Mutating a nanobody against the repressor MngR

The target is the mannosyl-D-glycerate transport/metabolism system repressor MngR from Alphaproteobacteria: MEQDQAADLTRDPAAAAADGPEIPRYLQVFQEIRDRISDGLYPVGSLVPTEAELCAEFAVSRYTVREALRRLVEQGYVERRQGSGTHVLSAEPGSIFSQSMRSLSELFQYALDTDFRIHAMAMERLDEPTARLIGTEPAEPWLHIHGVRSAQGDGAPISYTEVFVPERFAWLQDEFPNCHGPFYALIEQRARVTVTETLQTITALPMPPESRTLFDDHRPEAHVLRVVRRYLDRKGRPLIASVNDHPADRYSYTMRIKRDGG

The starting binder is a 116-residue nanobody: QVQLQESGGGLVQPGGSLRLSCAASGDISKYRFMGWYRQSPGKQRELVATITSRGTAGHVYSVKGRFTISRENAKNAWYLQMNSLKPEDTGVYYCHAVDRRFRESWGQGTQVTVSS

Predicted complex (target, then binder):
Amino acid sequence: MEQDQAADLTRDPAAAAADGPEIPRYLQVFQEIRDRISDGLYPVGSLVPTEAELCAEFAVSRYTVREALRRLVEQGYVERRQGSGTHVLSAEPGSIFSQSMRSLSELFQYALDTDFRIHAMAMERLDEPTARLIGTEPAEPWLHIHGVRSAQGDGAPISYTEVFVPERFAWLQDEFPNCHGPFYALIEQRARVTVTETLQTITALPMPPESRTLFDDHRPEAHVLRVVRRYLDRKGRPLIASVNDHPADRYSYTMRIKRDGG
Amino acid sequence: QVQLQESGGGLVQPGGSLRLSCAASGDISKYRFMGWYRQSPGKQRELVATITSRGTAGHVYSVKGRFTISRENAKNAWYLQMNSLKPEDTGVYYCHAVDRRFRESWGQGTQVTVSS
């Protein structure tokens, strides 16, 4: 039974867009299965329902279910054993925050699984080192956002993060503080632009003073892994950039490199 | 622990002006960020304006050109000058500060009502 379009007031895009971009279906499936594992509905050592059963239950395509399961394998919740199904390995895989971020969908999942608390935001003209770091011209006006990313649910701080938004998208700044999800995806949806490439640069450096006070780490040998992400359009223009400082002893970056041709 | 106290709220007609003040019980030079938030009925508390320890001020788009944040270190205070007020600016305004360890302090809130 459909409801006619006469009540389109309930579909106000601003009201219906519950603070942030829409969550992709495969991430919704991933989160639900993860929650079932964490809640004990799928105990460690038991089987997750088959792909066919999950497709039927969630009313999604087989591709969507396979993508969700692949993510669960990558994060250590389950393992796939050929001919035997998908087995639950752990309800809480790993205590060190470890990320493998090779795609925009992985960056989307990361933003959903963490909280970003904005502490300050202002239009600023970038100095030369900052402009070089994020791949733009010095003295151009950019919205500069300062914040802390933490594990979801008032968890421990993960990174000190600065976000840089070009002036042409600064009109979105009222939406950033309450955004559930990645800012790049919000910009895509609101401004109707597309991120075609993300440049991610990882550098180790001595822990900056701001990070030392945030993480309460004053050891002379303390370091951060700095992850600079530059989100680019087809012409290589930056749509948004971030500089993310993680304490090196609590953060690792992991890539799986498989044999070519697989 | 430093206490924050707002003042300057009240009832005003559309187009009018108000100046909010936030007085801190201690030295505000220790804060990294100072700011103002507001909470309208039925909505989440939202950022309005921030100012850094170096004096860099930022305002959200909806108040740009109408509101101005400023600070006065000698008086351990910061301010929000609100001009051209609209009914949608109605809400409880909170001053907010973030210290160097990113611990947050909040004032008790002051009511601003813009009635037509």
């Amino acid at each position: 039974m459909e409801q006619d379009q006469a009540a389109d007031l309930t579909r106000d895009p601003a009201a219906a867009a519950a603070d942030g971009p829409e969550i992709p279906r495969y991430l919704q499936v991933f989160q639900e299965i993860r929650d079932r594992i964490s809640d004990g509905l799928y105990p460690v050592g038991s089987l997750v329902p088959t792909e066919a059963e999950l497709c039927a239950e969630f009313a999604v395509s087989r591709y969507t279910v396979r993508e969700a399961l692949r993510r669960l394998v990558e994060q250590g919740y389950v393992e796939r054993r050929q001919g035997s199904g998908t087995h639950v390995l752990s309800a809480e895989p790993g205590s060190i925050f470890s990320q493998s971020m090779r795609s925009l969908s992985e960056l989307f999942q990361y933003a959903l699984d963490t909280d970003f608390r904005i502490h300050a935001m202002a239009m600023e003209r970038l100095d030369e080192p900052t402009a070089r770091l994020i791949g733009t011209e010095p003295a151009e006006p950019w919205l500069h956002i300062h914040g802390v990313r933490s594990a979801q649910g008032d968890g421990a701080p993960i990174s000190y993060t600065e976000v840089f938004v070009p002036e042409r998208f600064a009109w979105l700044q009222d939406e950033f503080p309450n955004c559930h999800g990645p800012f790049y995806a919000l910009i895509e949806q609101r401004a109707r632009v597309t991120v075609t490439e993300t440049l991610q640069t990882i550098t180790a450096l001595p822990m900056p003073p701001e990070s030392r006070t945030l993480f309460d780490d004053h050891r002379p040998e303390a370091h951060v892994l700095r992850v600079v992400r530059r989100y680019l359009d087809r012409k290589g223009r930056p749509l948004i950039a971030s500089v993310n400082d993680h304490p090196a002893d609590r953060y690792s970056y992991t890539m799986r490199i498989k044999r070519d041709g697989g | 622990q430093v206490q924050l106290q707002e003042s300057g709220g009240g009832l005003v007609q559309p187009g009018g002006s108000l100046r909010l003040s936030c007085a801190a019980s201690g030295d505000i030079s220790k804060y990294r960020f100072m700011g103002w938030y507001r909470q309208s009925p039925g909505k989440q508390r939202e950022l309005v304006a921030t100012i850094t320890s170096r004096g860099t001020a930022g305002h959200v788009y909806s108040v740009k050109g109408r509101f101005t944040i400023s600070r006065e270190n000698a008086k351990n205070a910061w301010y929000l000058q609100m001009n051209s007020l609209k009914p949608e600016d109605t809400g409880v305004y909170y001053c907010h500060a973030v210290d160097r360890r990113f611990r947050e302090s909040w004032g008790q809130g002051t009511q601003v009502t813009v009635s037509s």

Residues are numbered sequentially along each chain, not by an antibody scheme. All structures and binding changes described here are computational predictions, not observations.

The site centres on a target strand that includes Arg117, His119, Ala120 and Met121, with His146, Val148 and Tyr160 on nearby strands. To one side, the target's Glu210, Thr213, Leu214 and Asp216 meet the binder's CDR1 and CDR3 loops. To another, a target helix carrying Trp171, Gln173 and Asp174 meets the binder's framework.

1. Mutating arginine 32 to leucine in CDR1 gives a far poorer predicted binder than the starting design. Arg32 lies against the target's Glu210 and forms a salt bridge with it, which leucine cannot do. The variant has no reliable predicted placement on the target, so the lost charge pair is only a plausible cause in this background.

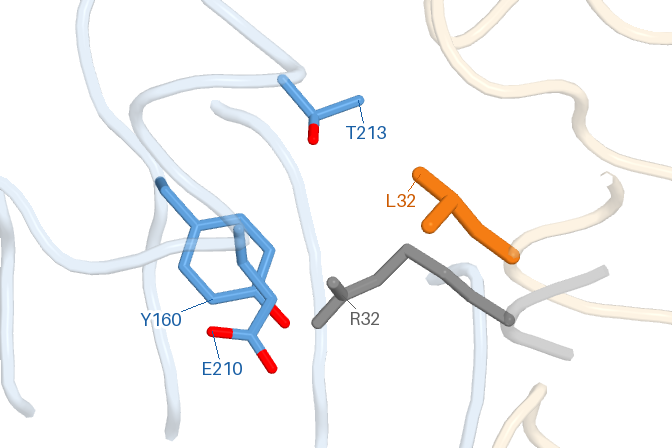
Arginine 32 to leucine, with the old side chain in gray, the new one in orange, and target residues Tyr160, Glu210 and Thr213 in blue. Only one of the repeated predictions is pictured each time, with dashes for its possible hydrogen bonds; the description keeps to bonds found in a majority of the models.

2. The next variant combines glycine 58 to arginine in CDR2 with glutamate 104 to asparagine in CDR3, and scores far below the starting design. Gly58 only grazes the target's Met121 and Ala122, while Glu104 forms a salt bridge with Arg117 and rests against His119. No dependable complex emerges. Either the added bulk at 58 or the missing charge at 104 could be responsible.

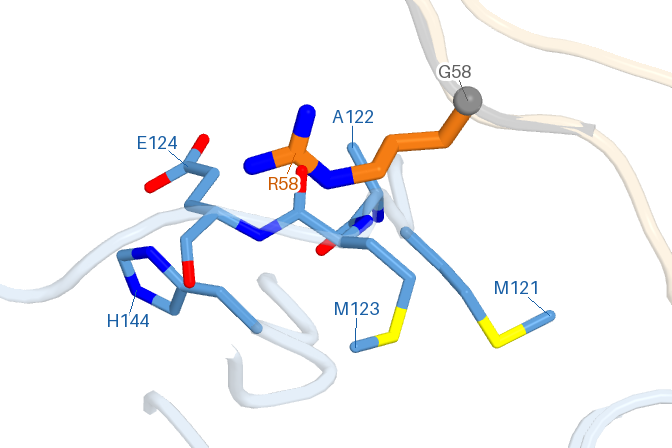
Glycine 58 to arginine, laid onto the earlier pose, near target residues Met121 to Glu124 and His144.

3. With threonine 50 to leucine in CDR2, the nanobody is predicted to bind far more weakly, and the starting design remains the running best. Thr50 sits against the target's Ala120 and hydrogen bonds to the backbone of Met121. The new contacts are uncertain, but leucine is larger and lacks a hydroxyl, which probably suits this polar stretch of backbone poorly.

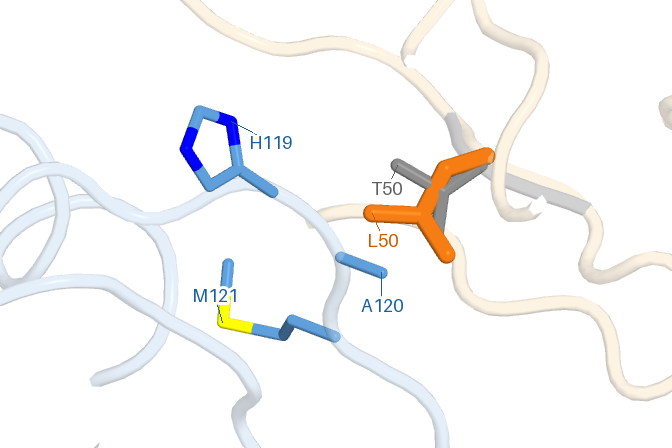
Threonine 50 to leucine, laid onto the earlier pose, beside target residues His119, Ala120 and Met121.

4. Methionine 34 to glutamine in CDR1, together with phenylalanine 102 to alanine in CDR3, gives a better predicted binder, and both mutations enter the running best. Position 34 has no steady target contact before or after. Phe102 lies against the target's His119, Val148, Tyr160 and Leu214, whereas Ala102 only brushes His119, Val148 and Leu214. The binder's Arg32 gains packing with Tyr160, although its Arg100 loses a backbone hydrogen bond to Thr213 and its Glu104 loses packing with His119. Removing the ring may give CDR1 room to settle, but the effects of the two mutations cannot be separated.

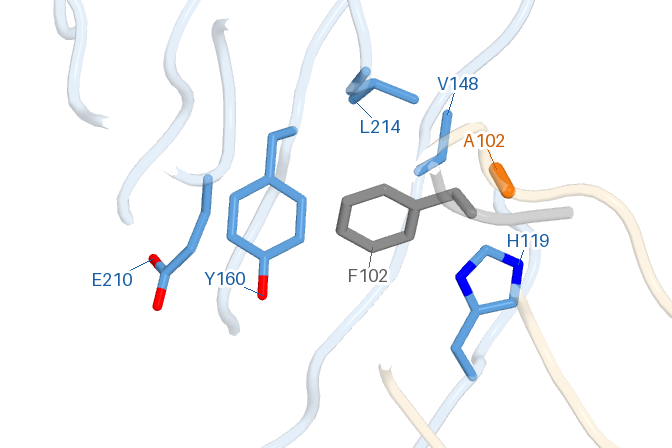
Phenylalanine 102 to alanine, among target residues His119, Val148, Tyr160, Glu210 and Leu214.

5. A variant with alanine 57 to serine in CDR2 and arginine 101 to aspartate in CDR3 scores far below the running best. Either residue at 57 just skims the target's Ala122. Arg101 forms a salt bridge with the target's Asp216, while Asp101 loses that partner and hydrogen bonds to Thr213. The binder shifts, so that its Tyr37 no longer hydrogen bonds to Arg117 and its Arg100 comes away from Thr213. Placing a negative charge near Asp216 is the likelier cause.

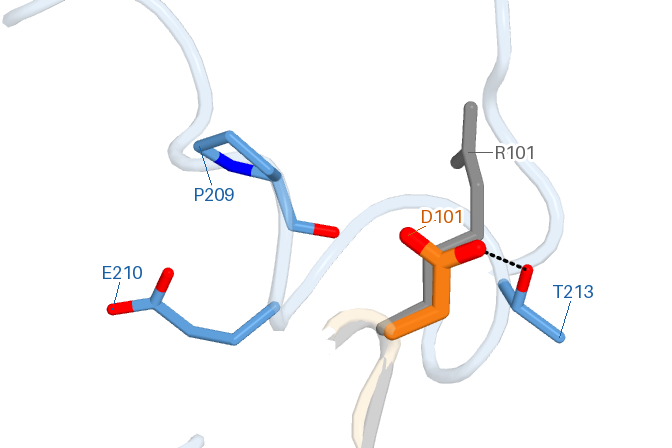
Arginine 101 to aspartate, with the old binder laid onto the new pose, near target residues Pro209, Glu210 and Thr213.

6. Changing arginine 32 to methionine and phenylalanine 33 to tryptophan, both in CDR1, yields a far poorer predicted binder. In the running best, Arg32 pairs with the target's Glu210 and hydrogen bonds to Tyr160, and Phe33 nestles against His119, Ala120 and His146. The variant cannot be placed with confidence. Methionine gives up the polar interactions, and tryptophan may be too large for the space that phenylalanine fills.

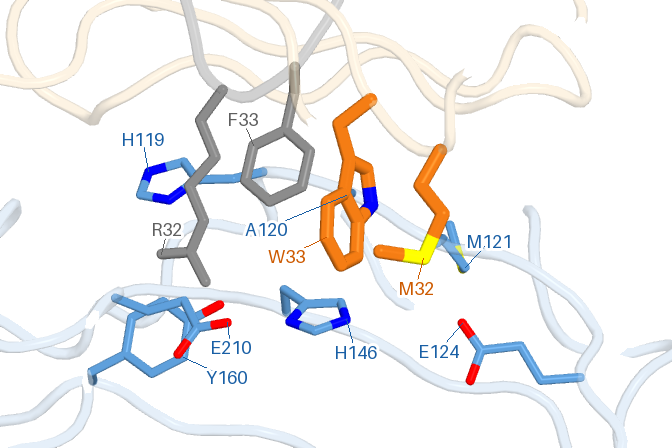
Arginine 32 to methionine and phenylalanine 33 to tryptophan, with target residues including His119, Ala120, His146, Tyr160 and Glu210.

7. With tyrosine 31 to phenylalanine and arginine 32 to leucine in CDR1, the nanobody is predicted to bind more tightly, and both mutations are carried forward. Neither residue at 31 holds a steady target contact. Leu32 trades the salt bridge and hydrogen bond of arginine for packing against the target's Glu210, Thr213 and Leu214. The binder's Phe33, Thr50 and Thr52 gain contact with Tyr160, His119 and His146 respectively, while its Leu47 leaves Met121 and Pro177. The contrast with variant 1 suggests that leucine needs the room opened by Ala102, although Phe31 or Gln34 may also contribute.

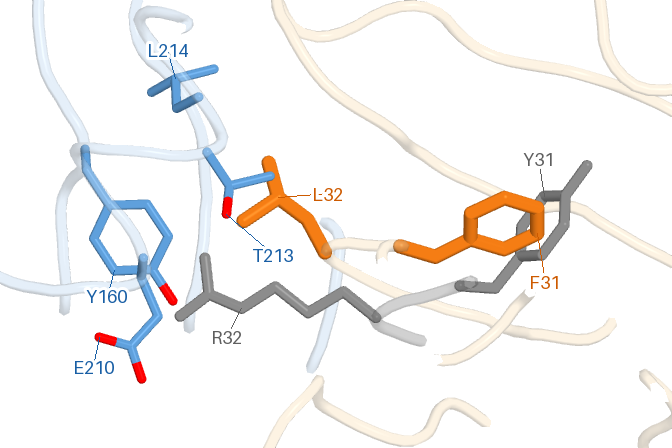
Tyrosine 31 to phenylalanine and arginine 32 to leucine, with target residues Tyr160, Glu210, Thr213 and Leu214.

8. Valine 98 to isoleucine and glutamate 104 to glutamine, both in CDR3, give a variant that scores far below the running best. Both original residues lean on the target's His119, and Glu104 also pairs with Arg117. No reliable pose is found. Glutamine keeps the shape of glutamate without its charge, which points to the salt bridge, though the larger isoleucine may share the blame.

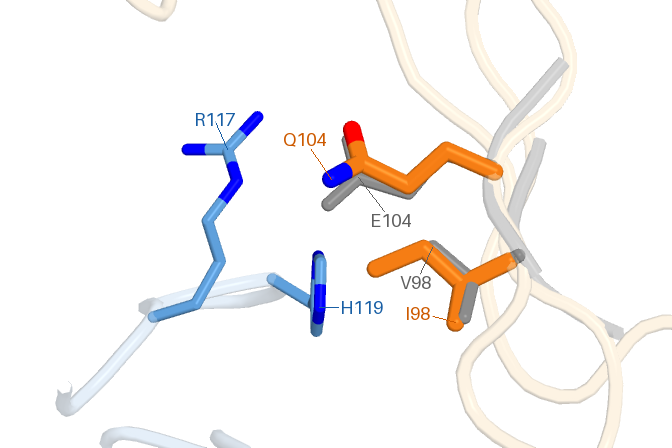
Valine 98 to isoleucine and glutamate 104 to glutamine, laid onto the earlier pose, beside target residues Arg117 and His119.

9. The variant carrying leucine 32 to tyrosine in CDR1 and glycine 58 to aspartate in CDR2 is predicted to bind far more weakly. Its position on the target is unresolved. Tyrosine may overfill the space that Leu32 occupies beside the target's Glu210, Thr213 and Leu214. Alternatively, there may be little room for a side chain at 58 next to Met121 and Ala122, which would also fit variant 2.

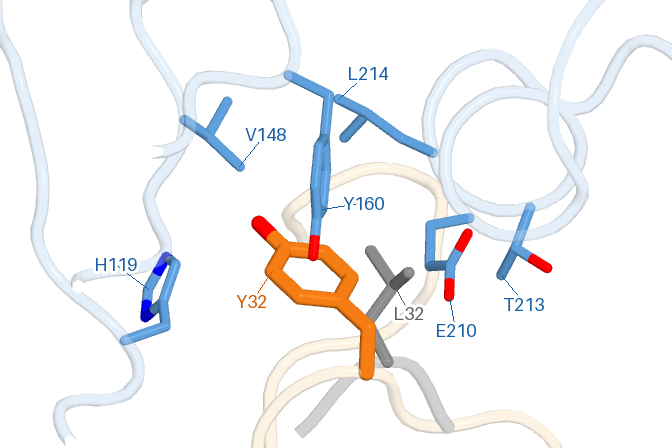
Leucine 32 to tyrosine, laid onto the earlier pose, among target residues including Tyr160, Glu210, Thr213 and Leu214.

10. Mutating threonine 50 to serine in CDR2 gives a better predicted binder, which becomes the running best. Serine keeps the contact with the target's Ala120 and the hydrogen bond to the Met121 backbone, and drops the packing with His119. These contacts do not by themselves explain the gain. Taken with variant 3, the result suggests a tight position suited to a small side chain with a hydroxyl.

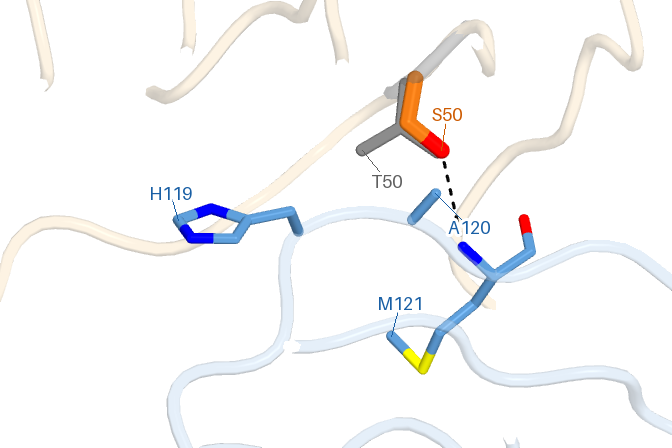
Threonine 50 to serine, beside target residues His119, Ala120 and Met121.

11. With histidine 96 to tyrosine and valine 98 to isoleucine in CDR3, the design scores below the running best. His96 only grazes the target's Arg117 and His119, whereas Tyr96 hydrogen bonds to the His119 backbone. Ile98 rests against His119 as valine does. The binder shifts, however, losing the hydrogen bond from its Tyr37 to Arg117 and the packing of its Glu104 with His119. The added bulk seems to displace more than it contributes.

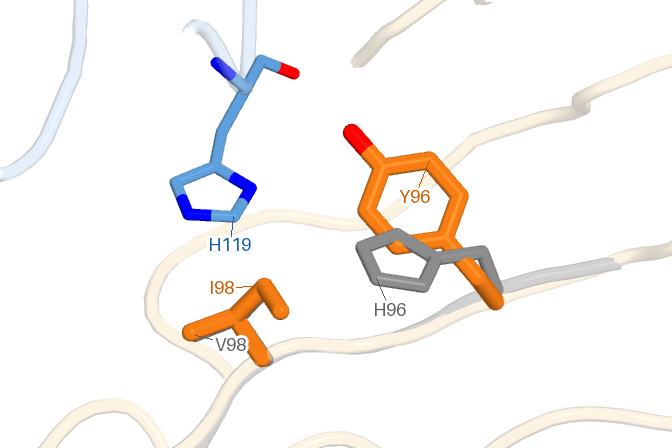
Histidine 96 to tyrosine and valine 98 to isoleucine, with the old binder laid onto the new pose, beside the target's His119.

12. Threonine 52 to leucine in CDR2 makes a far poorer predicted binder. Thr52 sits against the target's His146, and the variant yields no trustworthy complex for comparison. Because this mutation is made alone, the loss can be assigned to it. Leucine is probably too long for the gap, or too nonpolar for its surroundings.

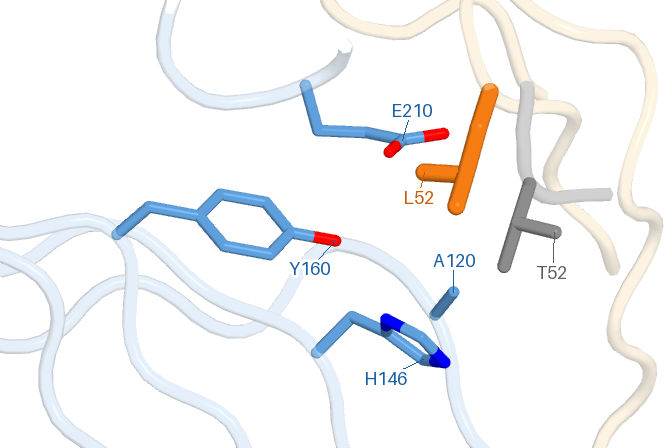
Threonine 52 to leucine, with target residues Ala120, His146, Tyr160 and Glu210.

13. A variant with histidine 59 to phenylalanine in CDR2 and histidine 96 to tryptophan in CDR3 is predicted to bind more weakly. Position 59 keeps its backbone hydrogen bond to the target's Gln173 and adds another to the Met121 backbone, while Trp96 makes fuller contact with His119. Meanwhile, the binder's Ser50 leaves Ala120 and Met121 and bonds to the His119 backbone. That rearrangement may offset the gains, and as in variant 11, new contacts do not guarantee a better prediction.

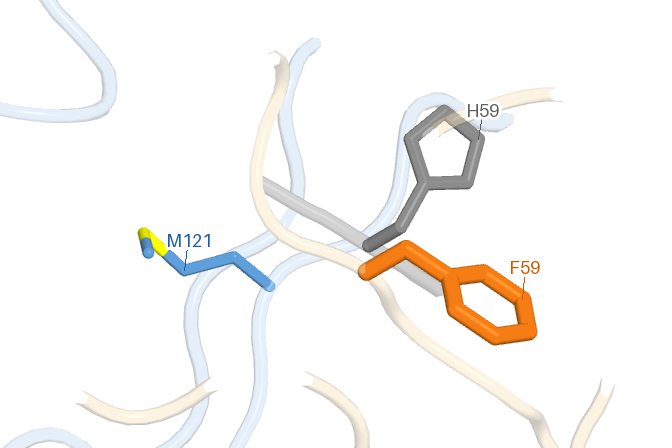
Histidine 59 to phenylalanine, beside the target's Met121.

14. Changing valine 98 to tryptophan and glutamate 104 to tryptophan in CDR3 gives a design that scores far below the running best. The original residues both touch the target's His119, and the new ones cannot be reliably located. Two large rings probably crowd that histidine, and neither can replace the salt bridge to Arg117.

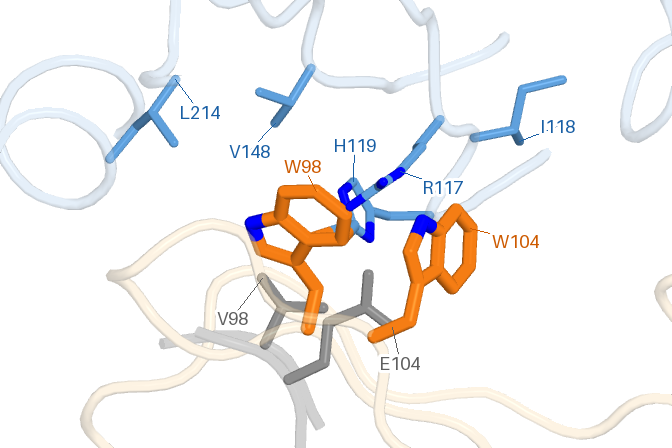
Valine 98 to tryptophan and glutamate 104 to tryptophan, with target residues Arg117, Ile118, His119, Val148 and Leu214.

15. Glutamine 34 to methionine in CDR1 and alanine 102 to phenylalanine in CDR3 restore two starting residues, and the result is a far poorer predicted binder. Position 34 again makes no steady target contact. Ala102 touches the target's Val148, while Phe102 also reaches His119, Thr213 and Leu214. The binder's Leu47 regains Met121, and its Tyr61 adds a backbone hydrogen bond to Gln173. However, its Leu32 loses Glu210 and Leu214, and its Arg100 loses a salt bridge with Asp216. Leu32 and Phe102 appear to compete for space near Leu214, which would also account for variant 1.

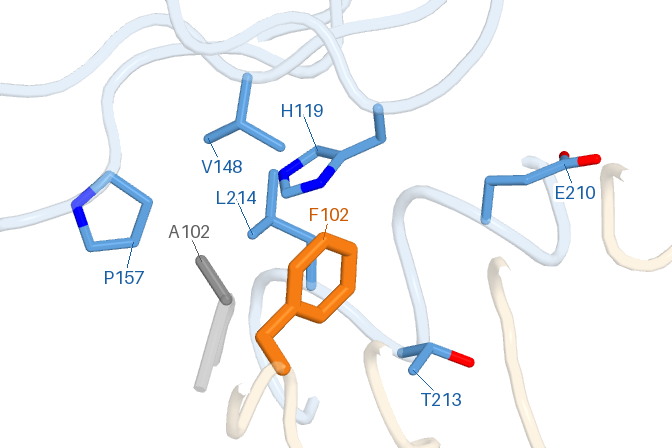
Alanine 102 to phenylalanine, among target residues including His119, Val148, Glu210, Thr213 and Leu214.

The best design overall is variant 10, which carries Phe31, Leu32, Gln34, Ser50 and Ala102. It is predicted to bind far more tightly than the starting design, and its interface is modelled with confidence.

Its sequence is: QVQLQESGGGLVQPGGSLRLSCAASGDISKFLFQGWYRQSPGKQRELVASITSRGTAGHVYSVKGRFTISRENAKNAWYLQMNSLKPEDTGVYYCHAVDRRARESWGQGTQVTVSS

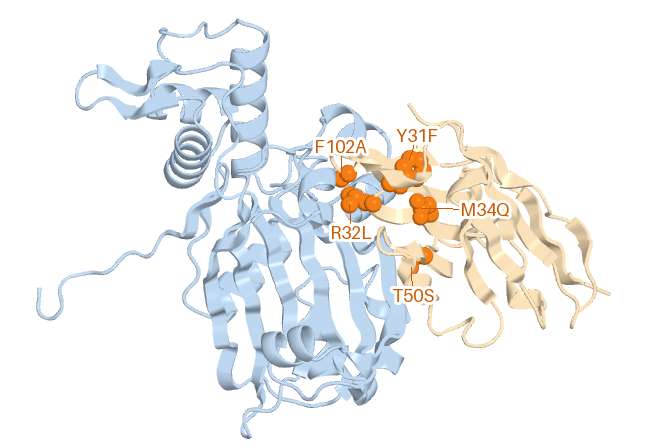
The final complex, with the target in pale blue, the binder in pale orange, and the side chains that differ from the start as orange spheres.

At the centre of this site, the predictions favor a close fit with mostly compact side chains. The binder's Phe33 covers the target's His119, Ala120, His146 and Tyr160, and its Val98 also rests on His119. Small hydroxyl-bearing residues suit binder positions 50 and 52, facing the Met121 backbone and His146. Leucine suits position 32, against the target's Glu210, Thr213 and Leu214, but it is favored only in designs that also have Ala102, Gln34 and Phe31.

Around that centre, the predictions favor complementary charge and hydrogen bonding. The binder's Glu104 and Tyr37 meet the target's Arg117, its Arg100 and Arg101 pair with Asp216, and its Arg54 pairs with Glu210. Framework residues Tyr61 and Ser62 hold the target helix at Asp174, though no variant tests them.

The predictions disfavor leucine at binder position 50 or 52. They also disfavor variants that enlarge 33, 58, 96 or 98, restore the ring at 102, remove the charge at 104 or reverse it at 101, although each of those lessons rests on paired mutations.